The starting design is a nanobody that sits against a cupin domain protein from Alicyclobacillus, using its CDR loops and part of its framework.

Target sequence: MSESYFATSVAWDGRADYDPVFTQLEQLQGFTAAEGVKLHPLFTQNMTLSYATLTPGSVVPMHQHPEEQLSIVLQGRLVFEVGHRREEVGPGGVVAIPGNVPHQVTAGPEPCTVVDVFAPPREGFRVLLAQAEAQAEASAEGRD

Starting nanobody: EVQLVESGGGLVQAGGSLRLSCVASGITFGLFLMAWYRQPPGNERDWVATISADETDYADSVKGRFTVSRDNAKNTLYLQMNSLEPEDTATYYCWDFWNDIWGQGTLVTVSS

The two are predicted to dock like this:
Amino acid sequence: MSESYFATSVAWDGRADYDPVFTQLEQLQGFTAAEGVKLHPLFTQNMTLSYATLTPGSVVPMHQHPEEQLSIVLQGRLVFEVGHRREEVGPGGVVAIPGNVPHQVTAGPEPCTVVDVFAPPREGFRVLLAQAEAQAEASAEGRD
Amino acid sequence: EVQLVESGGGLVQAGGSLRLSCVASGITFGLFLMAWYRQPPGNERDWVATISADETDYADSVKGRFTVSRDNAKNTLYLQMNSLEPEDTATYYCWDFWNDIWGQGTLVTVSS
Repeated sequence: MSESYFATSVAWDGRADYDPVFTQLEQLQGFTAAEGVKLHPLFTQNMTLSYATLTPGSVVPMHQHPEEQLSIVLQGRLVFEVGHRREEVGPGGVVAIPGNVPHQVTAGPEPCTVVDVFAPPREGFRVLLAQAEAQAEASAEGRD
Repeated sequence: EVQLVESGGGLVQAGGSLRLSCVASGITFGLFLMAWYRQPPGNERDWVATISADETDYADSVKGRFTVSRDNAKNTLYLQMNSLEPEDTATYYCWDFWNDIWGQGTLVTVSS
């Protein structure tokens, strides 16, 4: 019988694949992804987290992607349309969206915030974040 | 099914202008976050311009010469390219962030 199934102790050798990150959702850099919708990504090796802020009535347009997604509503109420299902979700609600299933999200009459987690990482977020950082530097140098 | 098709490429003399189009099909709510990229011959694909809601952003090499715009009624993204230089020679691609899809590209050749 393999002893590996029932480890009696665990030791950490001091190595990690990336430096741990401690931050606040509101401090993440972001970009405007649709009218009234801003996304603020944080990347790990195997996941993307995105802190989404939505103004009242704003819409994350119908879309799909291969990465599966968890959405966690922090503030406000939103209507999630996922495949053929449509449900209103409030704070503490969680929606699991399988890969390649079309979905749309509509914010209610109050400001909303949602944390999305994707696996594997949504690499397009990385590209756009880099552009937003470059734009911020250019504006600080050439505009007031 | 969402698809993107670029057009408007061709051969143009340095100093000239071209307008590229990217027509999207299968999009219900218009074009919200789109970008133009280009791939020069023998090189990697480089970012050119992004449009998101009412915000635009440009690579330094094209600022002041290129303008990205969209017409959501026609589901069409545009890239107006002025004062073209030989270094602008590339295959130009449009990209839809939300759906993570690319067009097939349109070739722009700028001659001396």

Numbering runs sequentially along each chain, and target residues are always identified as such. The structures are predicted, and every verdict on binding is computed from them rather than measured.

In CDR3, Phe97 lies among the target's Phe31, Leu39, Gly124, Phe125 and Leu128, while Trp98 meets the target's Ala33, Leu39, Val60, Pro61 and His63. Both hydrogen-bond through their backbones to target Arg122. CDR1 reaches target Pro61, CDR2 borders the strand carrying target Thr32, and the framework faces the helix around target Gln131. Each round modifies the template, the best design so far.

## Round 1: positions 52, 95 and 97

With threonine in place of Ser52, glutamine in place of Trp95 and arginine in place of Phe97, the modelled interaction gets much weaker. No reliable pose emerges. Both rings had covered target Gly124 and Leu128, a nonpolar surface that probably suits polar replacements poorly. The template stays.

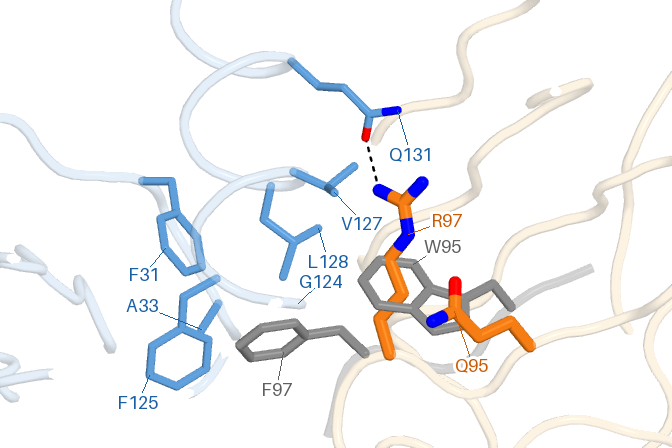
Arg97 and Gln95 (orange) and the old side chains (gray), with target residues (blue) including Phe125 and Leu128. Each close-up shows one of several predicted models, with close polar atoms joined by dashes; a bond that most other predictions lack is treated as absent in the text.

## Round 2: position 57

Glycine in place of Asp57 leaves the prediction about level and is not kept. This CDR2 aspartate only grazes target Gln131 and Gln135, and glycine still brushes the latter, so little seems at stake.

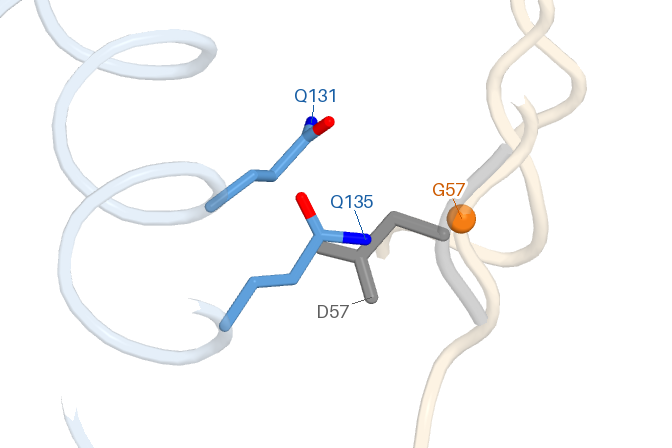
Glycine in place of Asp57, with target Gln131 and Gln135.

## Round 3: positions 97 and 100

Leucine in place of Phe97, with serine in place of Asp100, is disfavored by the calculation and dropped. Serine replaces a like-charge approach to target Glu67 with a hydrogen bond. However, leucine misses target Phe31, Leu39 and Phe125, and the nanobody shifts. The lost packing plausibly outweighs the electrostatic relief.

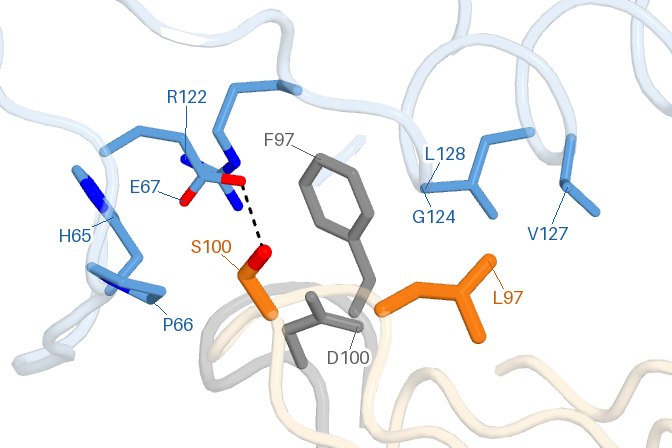
The substitutions to Leu97 and Ser100, with target Glu67, Arg122 and Leu128.

## Round 4: positions 29, 53 and 100

Tyrosine in place of Phe29, valine in place of Ala53 and asparagine in place of Asp100 come out behind in the prediction and are discarded. Tyr29 keeps the old contacts, Val53 meets target Ala34, and Asn100 hydrogen-bonds to target Glu67. The cost may lie elsewhere: Trp47 loses its hydrogen bond to target Gln131, and Phe97 leaves target Gly124.

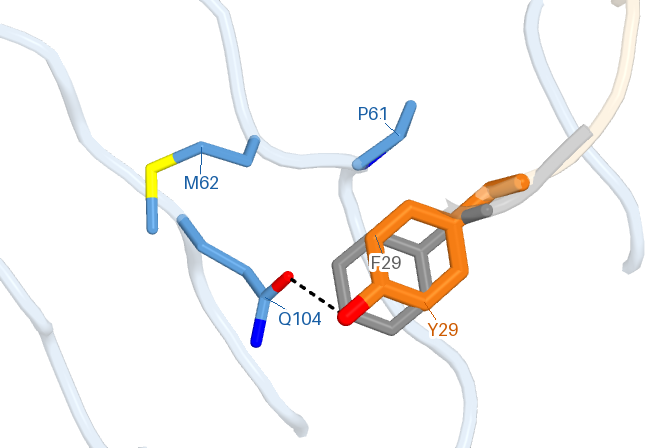
Tyrosine in place of Phe29, with target Pro61 and Met62.

## Round 5: positions 33, 53 and 56

The calculation is largely indifferent to phenylalanine in place of Leu33, serine in place of Ala53 and phenylalanine in place of Thr56. Like leucine, Phe33 rests against target Ala33 and Leu128, while the other positions hardly engage. Thr50 loses its hydrogen bond to target Gln131. Nothing carries forward.

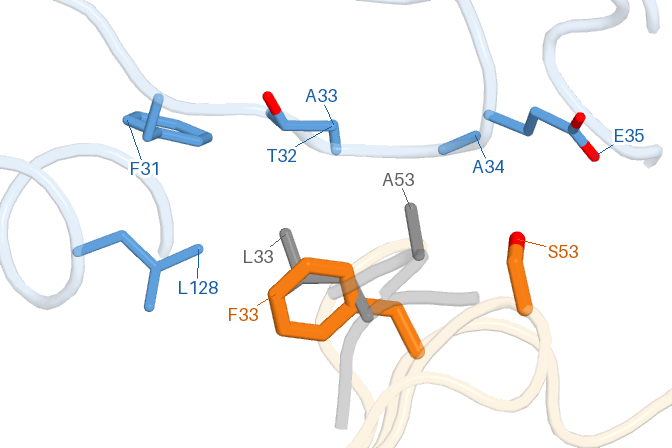
The substitutions to Phe33 and Ser53, with target Ala33, Glu35 and Leu128.

## Round 6: position 98

Histidine in place of Trp98 makes the modelled interaction far weaker and is rejected. The complex has no dependable arrangement. The smaller, more polar ring probably cannot fill tryptophan's nonpolar site while also hydrogen-bonding to the backbone of target Ala33.

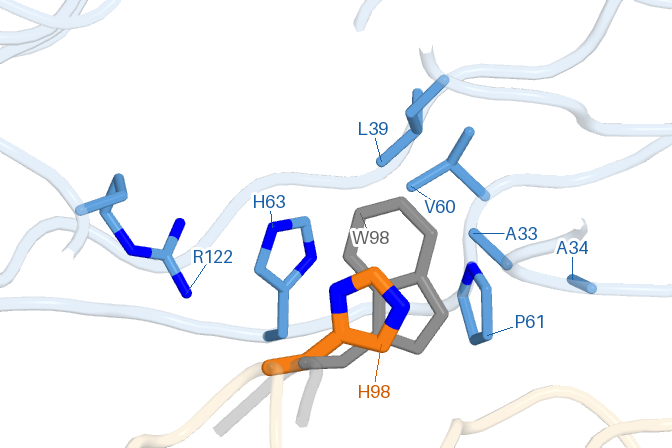
Histidine in place of Trp98, with target Ala33, Leu39 and Pro61.

## Round 7: position 52

Valine in place of Ser52 makes the modelled interaction stronger and joins the template. A hydrogen bond to the backbone of target Thr32 gives way to packing against target Thr32 and Ala33. Exposed hydrogen bonds compete with water, so covering this strand may be worth more.

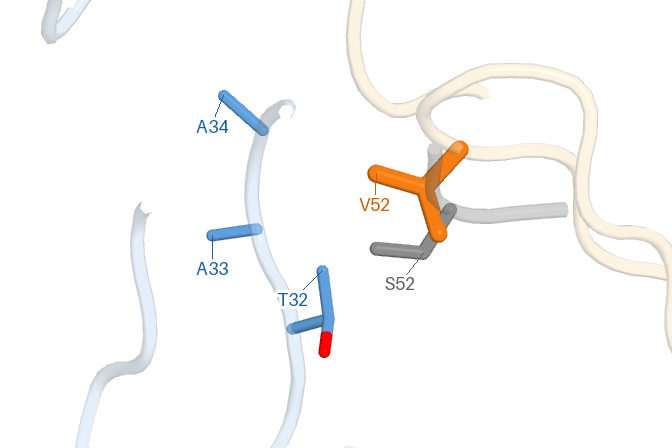
Valine in place of Ser52, with target Thr32 and Ala33.

## Round 8: positions 30, 32 and 57

Asparagine in place of Gly30, valine in place of Phe32 and threonine in place of Asp57 come out ahead in the prediction, and all are kept. Asn30 touches target Pro61 and hydrogen-bonds to the backbone of target Met62. Val32 retains target Pro61 and adds target Ala34, while Thr28 gains target His63 and Gln64. Position 57 gives up the template's hydrogen bond to target Gln135. Broader CDR1 contact is the likely benefit, though no single substitution can be credited.

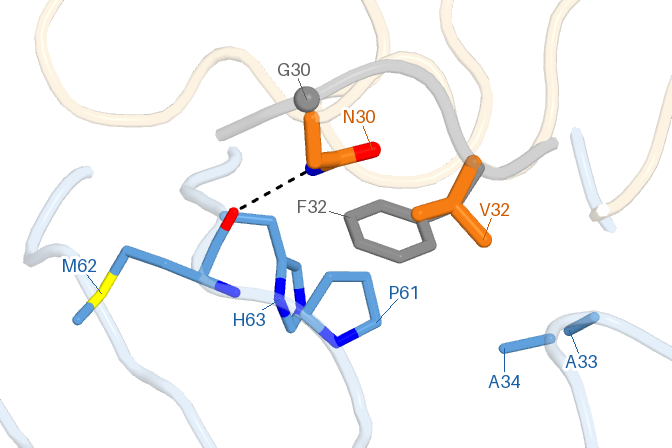
The substitutions to Val32 and Asn30, with target Ala34, Pro61 and Met62.

## Round 9: positions 28 and 97

Tyrosine in place of Thr28, with aspartate in place of Phe97, is strongly disfavored by the calculation and set aside. The pose becomes uncertain. Burying a carboxylate in phenylalanine's hydrophobic site should be costly, and tyrosine may disrupt the hydrogen bond to target Gln64.

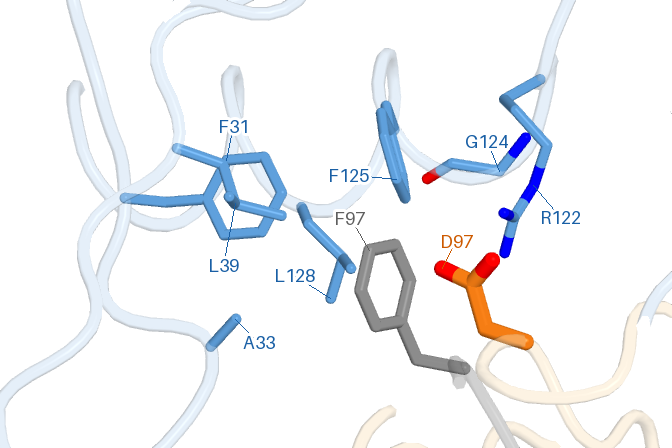
Aspartate in place of Phe97, with target Phe31, Leu39 and Phe125.

## Round 10: positions 97, 98 and 100

With methionine in place of Phe97, threonine in place of Trp98 and histidine in place of Asp100, the design falls far behind in the prediction. It finds no convincing placement, presumably because the neighboring aromatic rings that covered target Leu39 are gone. The template stands.

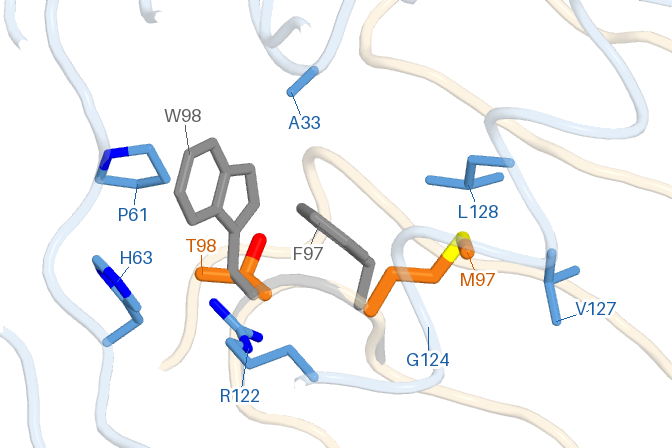
The substitutions to Thr98 and Met97, laid onto the template's pose, with target Pro61, His63 and Leu128.

## Round 11: position 53

Glycine in place of Ala53 makes little computed difference, so alanine stays. Only a glancing contact with target Glu35 disappears, suggesting that this methyl group contributes little.

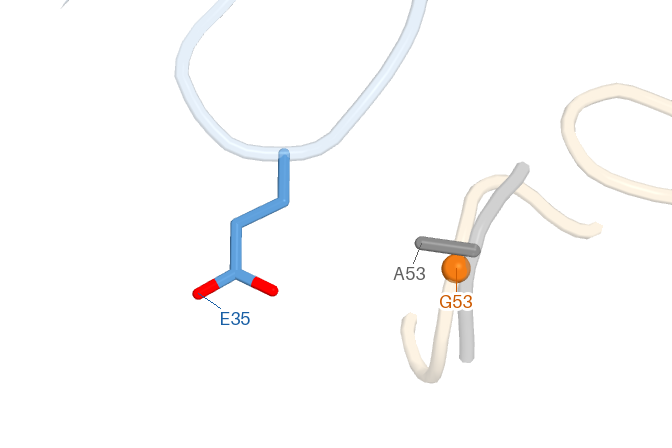
Glycine in place of Ala53, with target Glu35.

## Round 12: positions 33 and 52

Phenylalanine in place of Leu33 and threonine in place of Val52 weaken the modelled interaction and are not adopted. Phe33 adds target Phe31, but Thr52 only skims the strand that valine covered. Threonine resembles valine with a hydroxyl replacing a methyl, so lost nonpolar packing is the likelier cause.

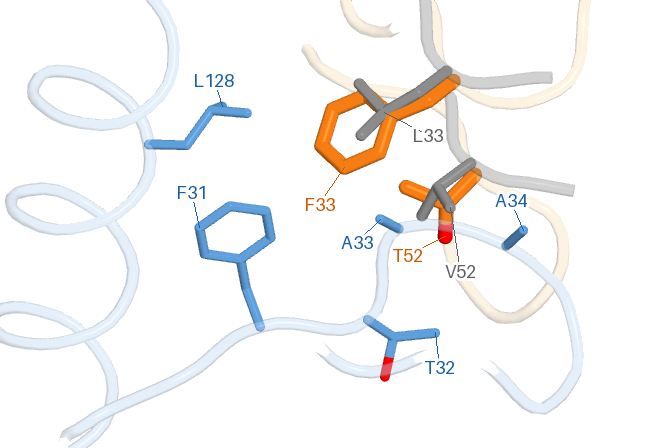
The substitutions to Phe33 and Thr52, with target Phe31, Thr32 and Ala33.

## Round 13: positions 52 and 97

Isoleucine in place of Val52, with serine in place of Phe97, comes out far behind in the prediction and is dropped. Isoleucine preserves valine's contacts. Serine keeps the backbone hydrogen bond to target Arg122 but none of the ring's packing, which points to that packing as the important part.

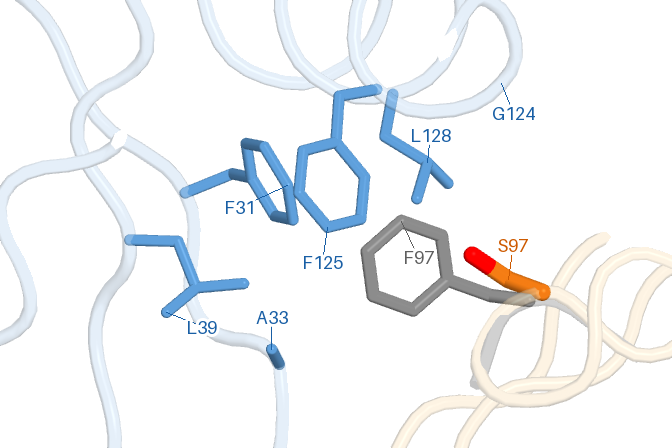
Serine in place of Phe97, with target Phe31, Phe125 and Leu128.

## Round 14: position 57

With glutamine in place of Thr57, the modelled interaction is essentially unchanged. The longer side chain just reaches target Gln135, apparently too lightly to matter. Threonine remains.

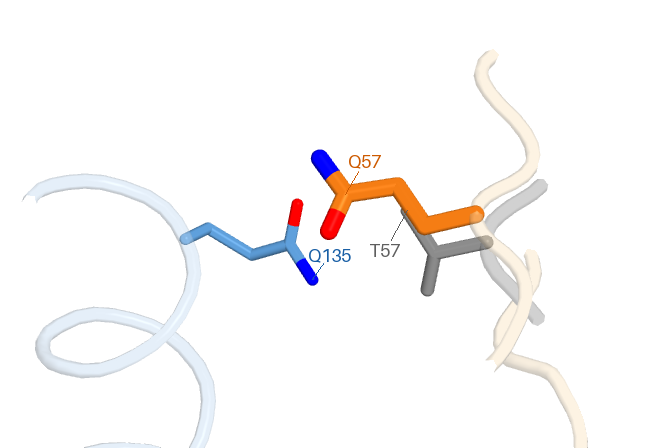
Glutamine in place of Thr57, with target Gln135.

## Round 15: positions 52, 97 and 99

Proline in place of Val52, tyrosine in place of Phe97 and serine in place of Asn99 are heavily disfavored by the calculation and discarded. Without a trustworthy pose, explanations are tentative. Proline may distort CDR2, tyrosine may bury a hydroxyl, and serine may miss asparagine's hydrogen bond to the backbone of target Gln64.

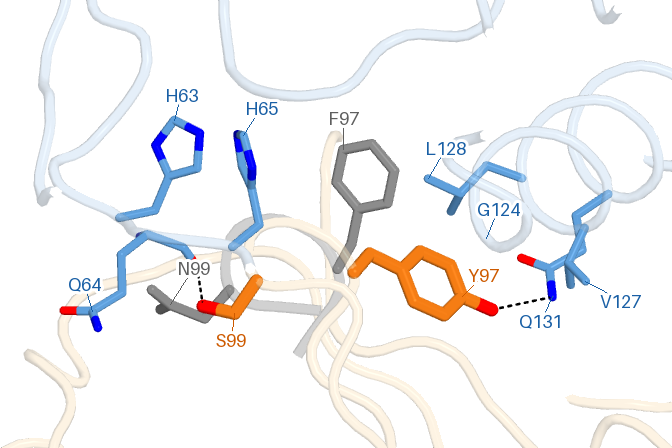
The substitutions to Tyr97 and Ser99, with target His63, Gln64 and Leu128.

## Round 16: positions 97, 98 and 99

Given tryptophan in place of Phe97, tyrosine in place of Trp98 and aspartate in place of Asn99, the modelled interaction gets much weaker. The docking is unresolved. Aromatic character alone may not preserve the fit, though the added charge could also be responsible. The template is unchanged.

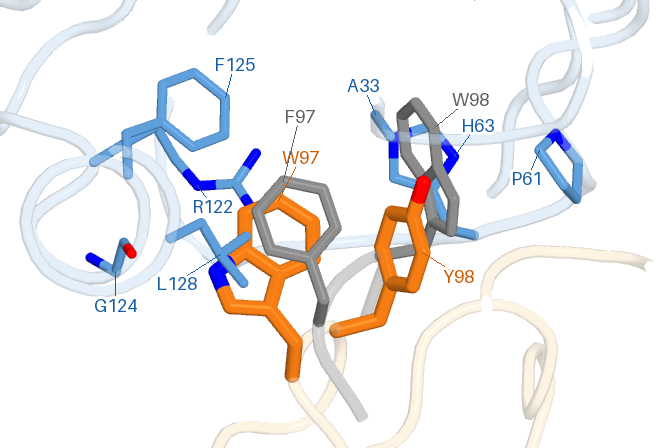
The substitutions to Tyr98 and Trp97, with target Pro61, His63 and Phe125.

## Round 17: positions 33, 52 and 97

Tryptophan in place of Leu33, phenylalanine in place of Val52 and methionine in place of Phe97 land far behind in the prediction and are rejected. Trp33 keeps leucine's partners, but Phe52 merely brushes target Thr32, and Met97 misses target Phe31, Leu39 and Phe125. The nanobody moves, and Thr28 loses target Met62, His63 and Gln64, suggesting that a poor local fit can spread.

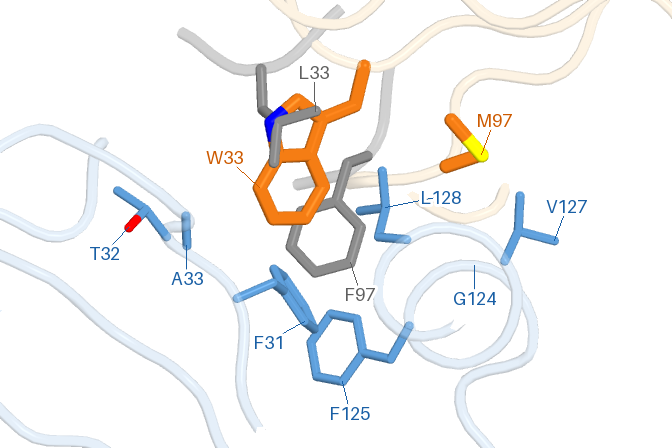
The substitutions to Met97 and Trp33, with target Phe31, Ala33 and Leu128.

## Round 18: positions 29 and 54

Alanine in place of Phe29, with serine in place of Asp54, is favored by the calculation and kept. Phe29 has already lost its starting contacts in this template. Neither position engages the target steadily before or after, so the contacts do not explain the gain.

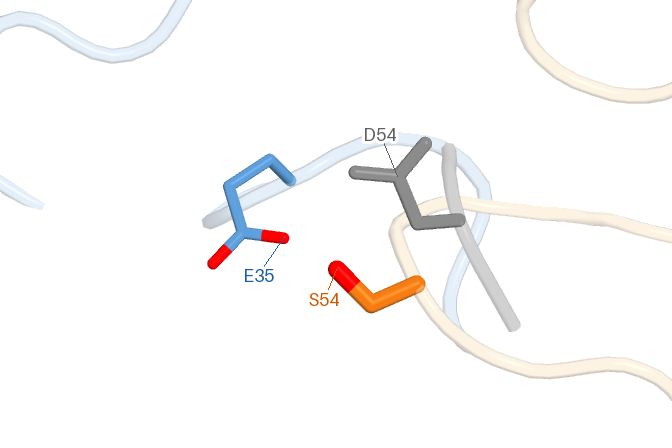
Serine in place of Asp54, with target Glu35.

## What the predictions favor

The best design comes from round 18 and is far ahead of the start in the prediction, with a confidently modelled interface. It carries Ala29, Asn30, Val32, Val52, Ser54 and Thr57.

Final nanobody: EVQLVESGGGLVQAGGSLRLSCVASGITANLVLMAWYRQPPGNERDWVATIVASETTYADSVKGRFTVSRDNAKNTLYLQMNSLEPEDTATYYCWDFWNDIWGQGTLVTVSS

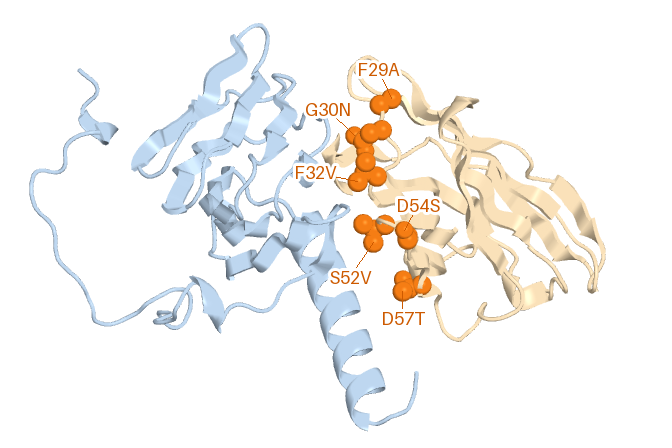
The final complex, with the target pale blue, the nanobody pale orange and side chains that differ from the start as orange spheres.

The predictions favor an aromatic CDR3 core, with Phe97 among target Phe31, Leu39, Phe125 and Leu128, and Trp98 spanning target Ala33, Pro61 and His63. Every variant replacing either falls behind, although only Trp98 is tested alone.

Around that core, they favor compact, nonpolar valine at position 52 against target Thr32 and Ala33. In CDR1, they favor Val32 together with small polar side chains, Thr28 and Asn30, that hydrogen-bond to the target loop from Met62 to Gln64. Position 33 appears to accept leucine or phenylalanine, and positions 53 and 57 tolerate the single substitutions tried.

The calculations argue against shrinking the aromatic pair or making it more polar, against a hydroxyl at position 52, and against trading core packing for a peripheral hydrogen bond.